# A nanobody against DNA polymerase III subunit delta

The target is DNA polymerase III subunit delta from Alphaproteobacteria.

Target sequence: MSELFSLVAELRRPRLLIRAARAGLQEYNRNRDLKRLTRLADAPSPDRALRLLIEEEARIEATRKAGEAGYSLSRHIELLIAMMGELRLLPRPNGA

Starting nanobody, numbered sequentially along the chain: DVQLVESGGGLVQPGGSLRLSCAYSGSTSGISSMDWYRQAPGKERELVAGIQLGNSGGADSTNYADSVKGRFTISRDSAKNTVYLQMNSLKPEDTAVYYCNALLVGDTSFAVYWGQGTQVTVSS

Modelled complex:
């Protein structure tokens, strides 16, 4: 749980991607978007969704840094949008 | 880092009103949005209301869950570094712990911070 907040907070991505993702967050709908992004039948829990999104985003980031012709800007932005959206839903750690 | 402190919760009768406050402090210049969530016993946390902070010349925008539209209002007082949730016409099903969070979007990064929560109980 808390490691997911830290993992995401450590990510660094180009400004254009971060700004595009922030702009798209208002239109994010987890029930519509997560099935497509995770290829699951139903939207998973925020914890599971975020773990899957982090993994896939890391793969796409590697293709971007390598300059691969198959890199999809739109898919990368969609993944970052979903990561922001799911991070807002992640239950906070147990405490007080 | 950003710290968030919720207050204003309590016990109220059906039909009553409460105003929740979320005071934010720390490195707050990157705050892009602030939201209220709630979690009732045995249920998943759900979005209640959100406010997307406008630029210096732009207005904030807001959104609400269908279950609270017309009854709850989110607002911001930037001079007091506080976001409010005005809750009117309260119902027993509004009983939950209410949390605020903040999405920070920097140039190359993003993060979310949560408050500790404040209990709202609607009971006759």
């Amino acid at each position: 749980m808390s490691e997911l907040f830290s993992l995401v907070a450590e990510l660094r991505r180009p400004r254009l991607l971060i700004r595009a993702a922030r702009a798209g967050l208002q239109e994010y709908n987890r029930n519509r978007d997560l099935k497509r992004l995770t290829r699951l039948a139903d939207a998973p829990s925020p914890d599971r969704a975020l773990r899957l999104l982090i993994e896939e985003e890391a793969r796409i980031e590697a293709t971007r840094k390598a300059g691969e012709a198959g890199y999809s800007l739109s898919r990368h932005i969609e993944l970052l949008i979903a990561m922001m959206g799911e991070l807002r839903l992640l239950p906070r750690p147990n405490g007080a | 880092d950003v710290q968030l402190v919720e207050s204003g919760g309590g016990l109220v009768q059906p039909g009553g009103s409460l105003r929740l406050s979320c005071a934010y402090s720390g490195s707050t210049s990157g705050i892009s949005s602030m939201d209220w969530y709630r979690q009732a016993p045995g249920k998943e946390r759900e979005l209640v209301a959100g406010i997307q902070l406008g630029n210096s010349g732009g207005a904030d925008s807001t959104n609400y869950a269908d279950s609270v539209k017309g009854r709850f209002t989110i607002s911001r007082d930037s001079a007091k570094n506080t976001v409010y949730l005005q809750m009117n016409s309260l119902k027993p099903e509004d009983t939950a712990v209410y949390y605020c969070n903040a999405l920070l979007v920097g140039d190359t990064s993003f993060a979310v911070y949560w408050g500790q929560g404040t209990q709202v109980t609607v009971s006759s």

All structures and binding effects described here are computed, and none has been checked by experiment.

## CDR1 and CDR2

In round 1, with S33→V/G54→S/N55→E, the binder is predicted to grip the target far better than the starting design does. None of the original residues holds a steady contact. Now V33 rests against the target's R88 and E55 forms a salt bridge with its R22, while S54 stays uninvolved. Elsewhere, the binder's Q52 meets target Q26, and framework R45 sheds an unfavorable approach to target R92 and hydrogen-bonds to the backbone of target L89 and L90. Better packing and charge matching plausibly both contribute. This design becomes the template, the best so far and the base for further mutations.

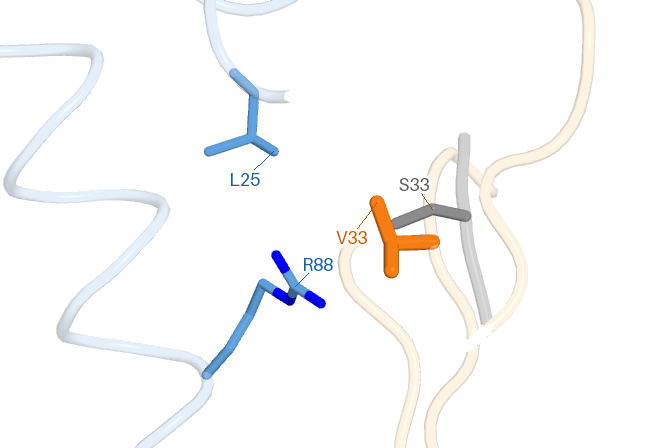
S33→V near target L25 and R88, with the old side chain in gray, the new one in orange and target residues in blue. Each close-up shows one of several predicted models, with close polar atoms joined by dashes; the text follows the consensus of the predictions, so the two can differ.

## CDR3 and the target's R22

In round 2, the binder with L103→P/S109→Y is predicted to underperform the template by a wide margin. In the template, L103 lies against the target's R88 and S109 against its R12. The variant cannot be placed reliably, so its contacts are unknown. Proline may distort the base of CDR3, or tyrosine may be too bulky beside R12. The template stays.

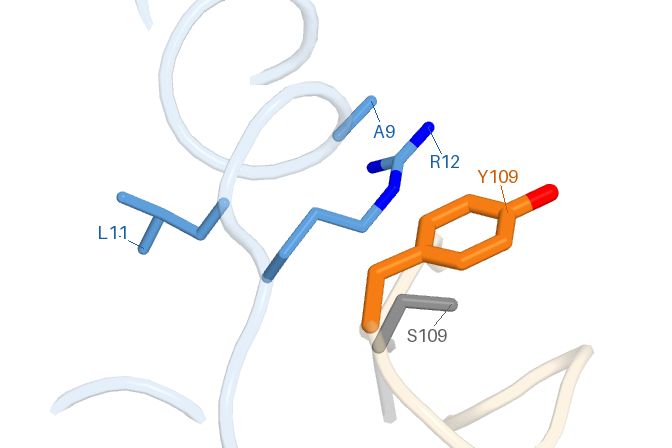
S109→Y beside target A9, L11 and R12.

In round 3, modeled binding after S32→A/F110→Y is much worse than that of the template. A32 still touches the target's R22 but lacks serine's hydrogen bond to it. Y110 occupies the same pocket as F110, lined by target V8, I18, M83, M84 and L87, and may pay for bringing a hydroxyl into such nonpolar surroundings. The binder's N101 and V112 also lose their hold on target R88. Neither mutation is kept.

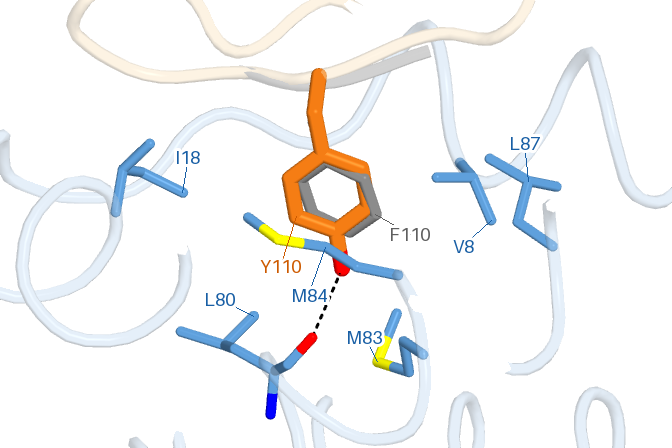
F110→Y among target V8, I18, L80, M83, M84 and L87.

In round 4, L103→I/V105→L/D107→G is a large step backward from the template in predicted binding. Beforehand, L103 contacts the target's R88, V105 sits against its R22 and M84, and D107 only grazes its R13, R15 and I18. No trustworthy bound arrangement emerges afterward. Reshaping two packed side chains while adding a flexible glycine could unsettle the loop, and the variant is dropped.

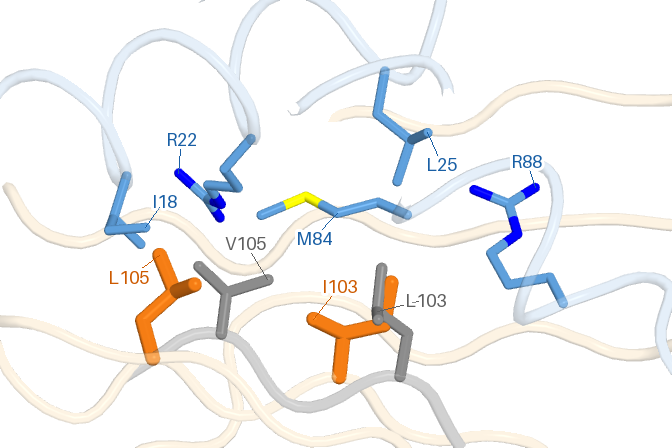
V105→L and L103→I near target I18, R22, L25, M84 and R88.

In round 5, with L103→I/D107→L, the binder is expected to grip the target much worse. I103 still reaches the target's R88, and L107 now leans on its R15. Farther off, the binder's R45 loses its hydrogen bonds to the target backbone and moves against target R92, which binder Y99 no longer touches. L103→I is shared with the previous round, so branching close to the backbone may be unwelcome here, though both variants also remove an acid from beside the target's arginines. The template is unchanged.

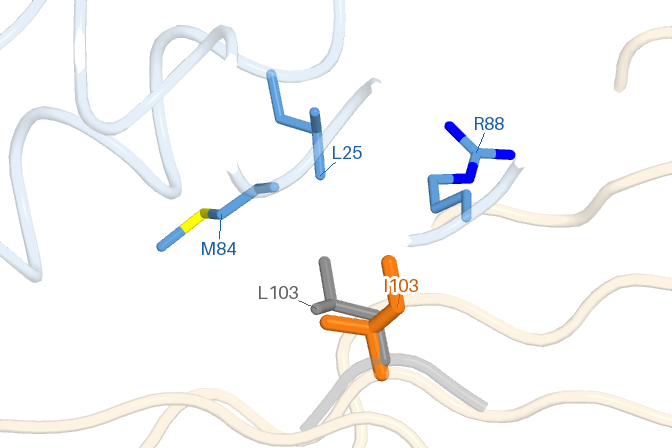
L103→I next to target L25, M84 and R88.

In round 6, the binder with S32→A/E55→S is predicted to roughly match the template. It gives up both the hydrogen bond and the salt bridge to the target's R22: A32 keeps a nonpolar contact, and S55 only brushes target R22 and Q26. The binder's R45 also loses its bond to target L90, and L103 its contact with target R88. Apparently the polar links to R22 are dispensable here, perhaps because water competes for them. This also makes F110→Y the likelier cause of the loss in round 3. The template is retained.

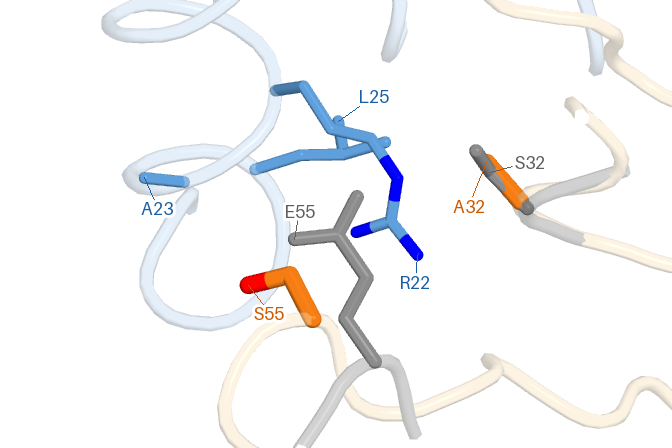
E55→S and S32→A near target R22, A23 and L25, with the old binder superimposed on the new pose.

## Around the target's L25, Q26 and R88

In round 7, predicted binding after T28→V/V33→A/Q52→V is better than that of the template. Binder position 28 has no lasting contact either way, and A33 still meets the target's R88. Where Q52 touched only target Q26, V52 lies against both L25 and Q26. The backbone of binder A59 gains a hydrogen bond to target Q26, while R45 loses its bond to target L90. A compact nonpolar residue at 52 may let CDR2 settle closer, although its effect is not isolated. All three mutations enter the template.

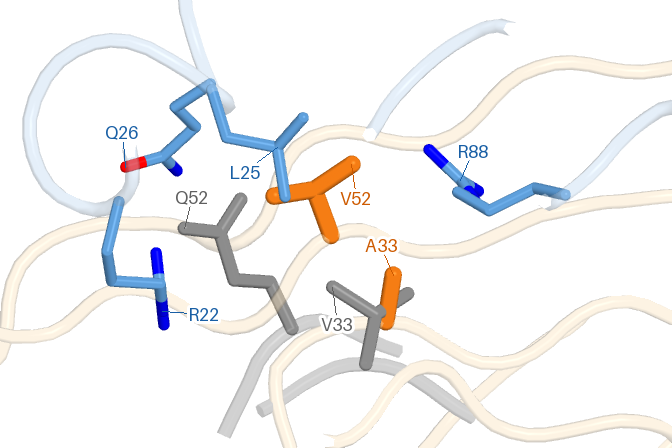
Q52→V and V33→A near target R22, L25, Q26 and R88.

In round 8, S54→E/L103→Y/S109→I is, in computed binding, a major setback from the new template. S54 had only skimmed the target's Q26, while L103 met its R88 and S109 its R12. The variant has no dependable pose from which to read contacts. As in round 2, positions 103 and 109 change together, so either could be the sensitive one, and E54 may contribute too. The template stands.

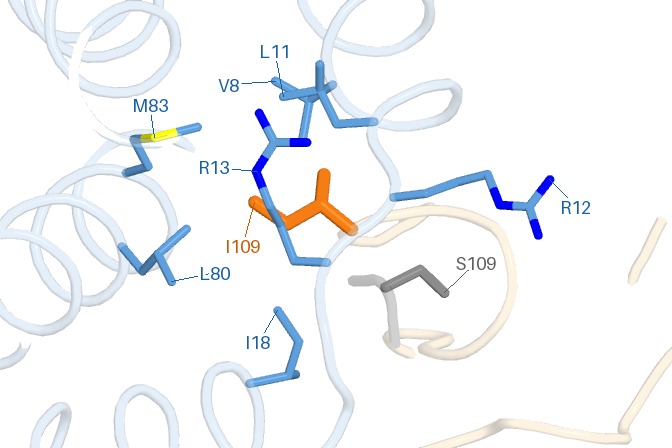
S109→I with target V8, L11, R12, R13 and I18 among its neighbors.

In round 9, with A33→N/A59→G/V112→F, the binder is predicted to hold the target far less well. In the template, A33 touches the target's R88, A59 bonds through its backbone to target Q26, and V112 nestles among target F5, L87 and R88. Where the variant would sit is uncertain. Larger residues at 33 and 112 might crowd R88, and glycine might loosen CDR2. None is carried forward.

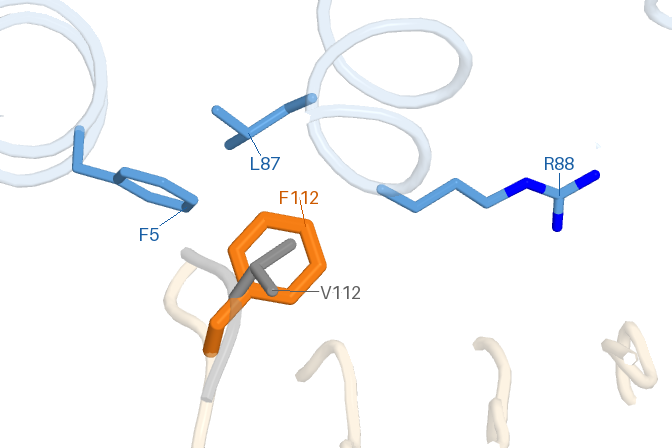
V112→F beside target F5, L87 and R88.

## The hydrophobic pocket and its rim

In round 10, the binder with S32→G/E55→P/F110→Y is expected to underperform the template. G32 loses the hydrogen bond and most of the contact with the target's R22, although P55 still rests on that arginine as E55 did. Y110 keeps the pocket contacts of phenylalanine. The binder's V52 gains a backbone hydrogen bond to target Q26 and T108 gains contact with target R13, but these evidently do not compensate. The tyrosine hydroxyl is again a suspect, and the template stays.

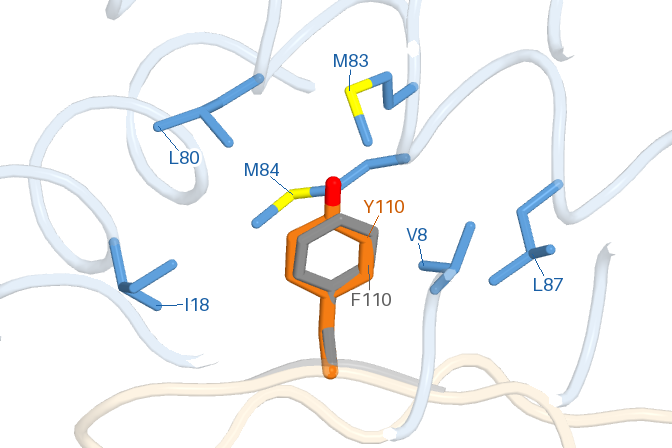
F110→Y surrounded by target V8, I18, L80, M83, M84 and L87.

In round 11, modeled binding after G106→A/F110→Y/V112→I falls far below that of the template. Position 106 still only grazes the target's I18, Y110 fills the same pocket, and I112 meets target F5, L87 and R88 just as valine did. The contacts do not explain the loss. A buried hydroxyl or extra bulk could cost energy without changing which residues touch. The variant is set aside.

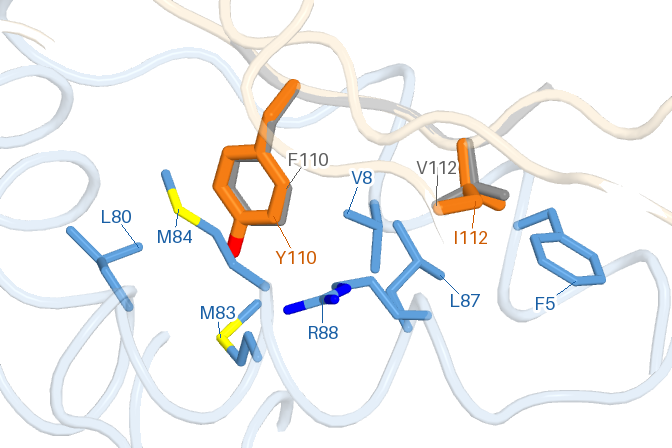
F110→Y and V112→I near target F5, V8, M83, M84, L87 and R88.

In round 12, V52→F/E55→D/V105→I is a step backward from the template in predicted binding. F52 extends beyond the target's L25 and Q26 to R88, D55 forms a salt bridge with target R22, and I105 keeps valine's contacts with target R22 and M84. The binder's T108 and W114 also pick up contacts. However, binder S32 no longer packs against R22, A33 leaves R88, and A59 loses its bond to Q26. The large ring may be prying its neighbors away from the target. The template is kept.

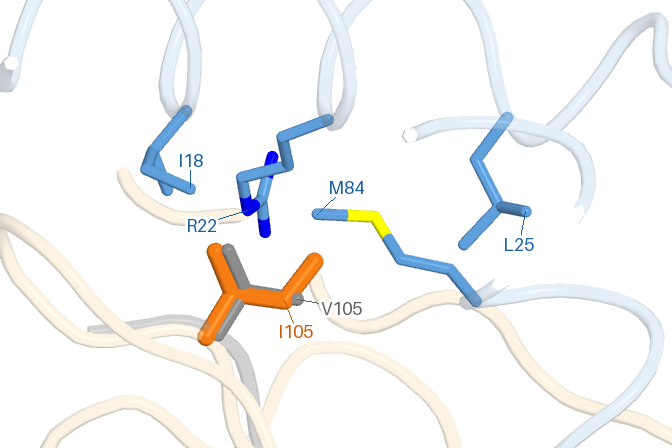
V105→I near target I18, R22, L25 and M84.

In round 13, with S32→G/T108→I/F110→Y, the binder is predicted to grip the target much more weakly. G32 again nearly lets go of the target's R22. I108 preserves the main-chain hydrogen bond to target R13 and adds contact with target R12, but Y110 no longer touches target M83. Framework Y37 and L47 gain contacts around target R88 and L89. Every variant with F110→Y has lost ground despite differing partner mutations, which suggests that the pocket disfavors the hydroxyl. The template remains.

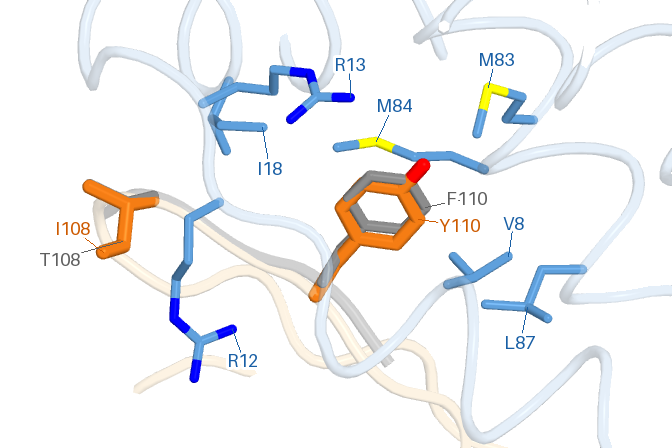
F110→Y and T108→I near target V8, R12, R13, I18, M83, M84 and L87.

## The edges of CDR2 and CDR3

In round 14, the binder with G50→T/L104→W is predicted to outbind the template. T50, like the glycine before it, makes only glancing contact with the target's R88, and neither residue at 104 steadily engages the target. The one gain is a backbone hydrogen bond from binder V52 to target Q26, which also appeared in the weaker round 10 variant. Contacts therefore explain little, and the mutations may instead steady the binder's loops. Both join the template.

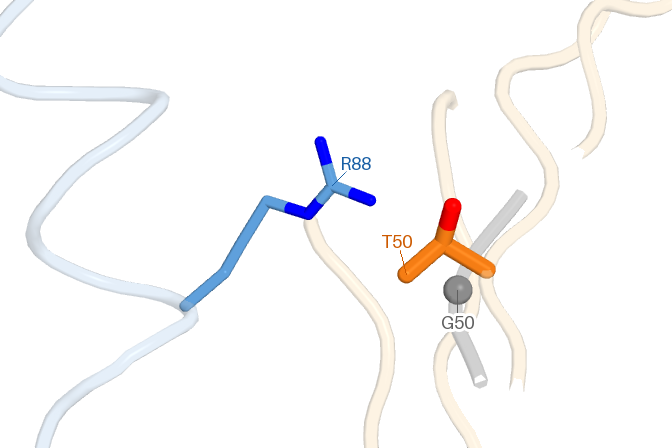
G50→T near target R88.

In round 15, computed binding after L53→E/V112→I is worse than that of the template. L53 hydrogen-bonds through its backbone to the target's R22, whereas E53 only brushes target R22 and Q26 and forms no salt bridge. I112 keeps valine's neighbors, and the binder's D107 loses contact with target R15. Leucine may help position the CDR2 backbone, though V112→I was also part of the loss in round 11. Neither is adopted.

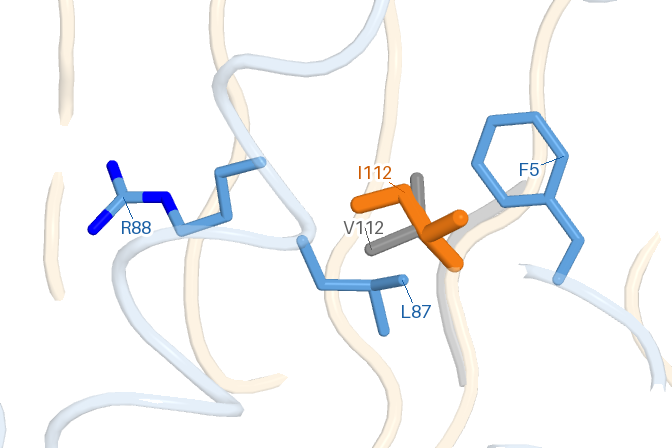
V112→I against target F5, L87 and R88.

In round 16, G106→S/T108→Y/F110→K is a steep decline from the template in expected binding. G106 had lightly touched the target's I18 and R19, T108 had lain against and bonded to its R13, and F110 had filled the pocket. The variant finds no convincing placement. A positive charge in a nonpolar pocket on an arginine-rich target is the likeliest problem, though the other mutations may add to it. The template is unchanged.

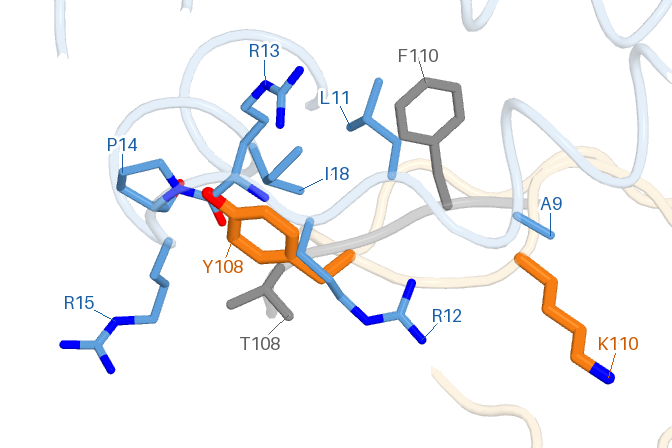
F110→K and T108→Y near target L11, R12, R13, P14, R15 and I18, with the variant superimposed on the earlier design's pose.

## What this target wants

The best design is that of round 14, carrying T28→V/S33→A/G50→T/Q52→V/G54→S/N55→E/L104→W. It is predicted to bind far better than the starting nanobody, with a confidently modeled interface.

Final sequence: DVQLVESGGGLVQPGGSLRLSCAYSGSVSGISAMDWYRQAPGKERELVATIVLSESGGADSTNYADSVKGRFTISRDSAKNTVYLQMNSLKPEDTAVYYCNALWVGDTSFAVYWGQGTQVTVSS

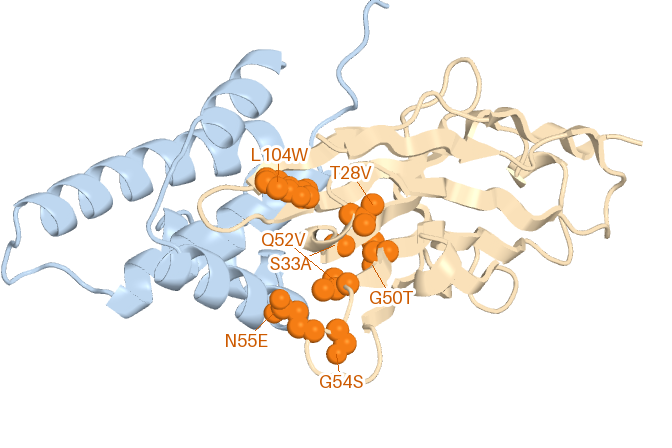
The whole final complex, with the target in pale blue, the binder in pale orange and side chains that differ from the start as orange spheres.

The predictions favor keeping the contacting residues of CDR3. Binder F110 supplies a nonpolar ring for the pocket of target V8, I18, M83, M84 and L87, supported by medium-sized aliphatic residues at L103, V105 and V112. Small polar T108 and S109 follow the target's R12–R13 loop. The target's R88 is held by a salt bridge from binder D35 and by hydrogen bonds from Y37 and N101 to its backbone, while framework R45, Y99 and W114 engage the target's L89–P93 stretch. These polar and framework positions around R88 and beyond were never mutated, so their importance is inferred from structure.

In CDR1 and CDR2, the models favor a small nonpolar residue at 33, valine at 52 against target L25 and Q26, and leucine at 53. S32 and E55 suit target R22 and R19, the latter being E55's salt-bridge partner in the final design, but their polar bonds to R22 appear optional. T50 and W104 seem to help indirectly, as a pair.

The predictions argue against a hydroxyl or charge at 110, replacing L103, and added bulk at 52, 109 or 112. Because mutations always came in groups, these are recurring or plausible patterns, and no single one is proven.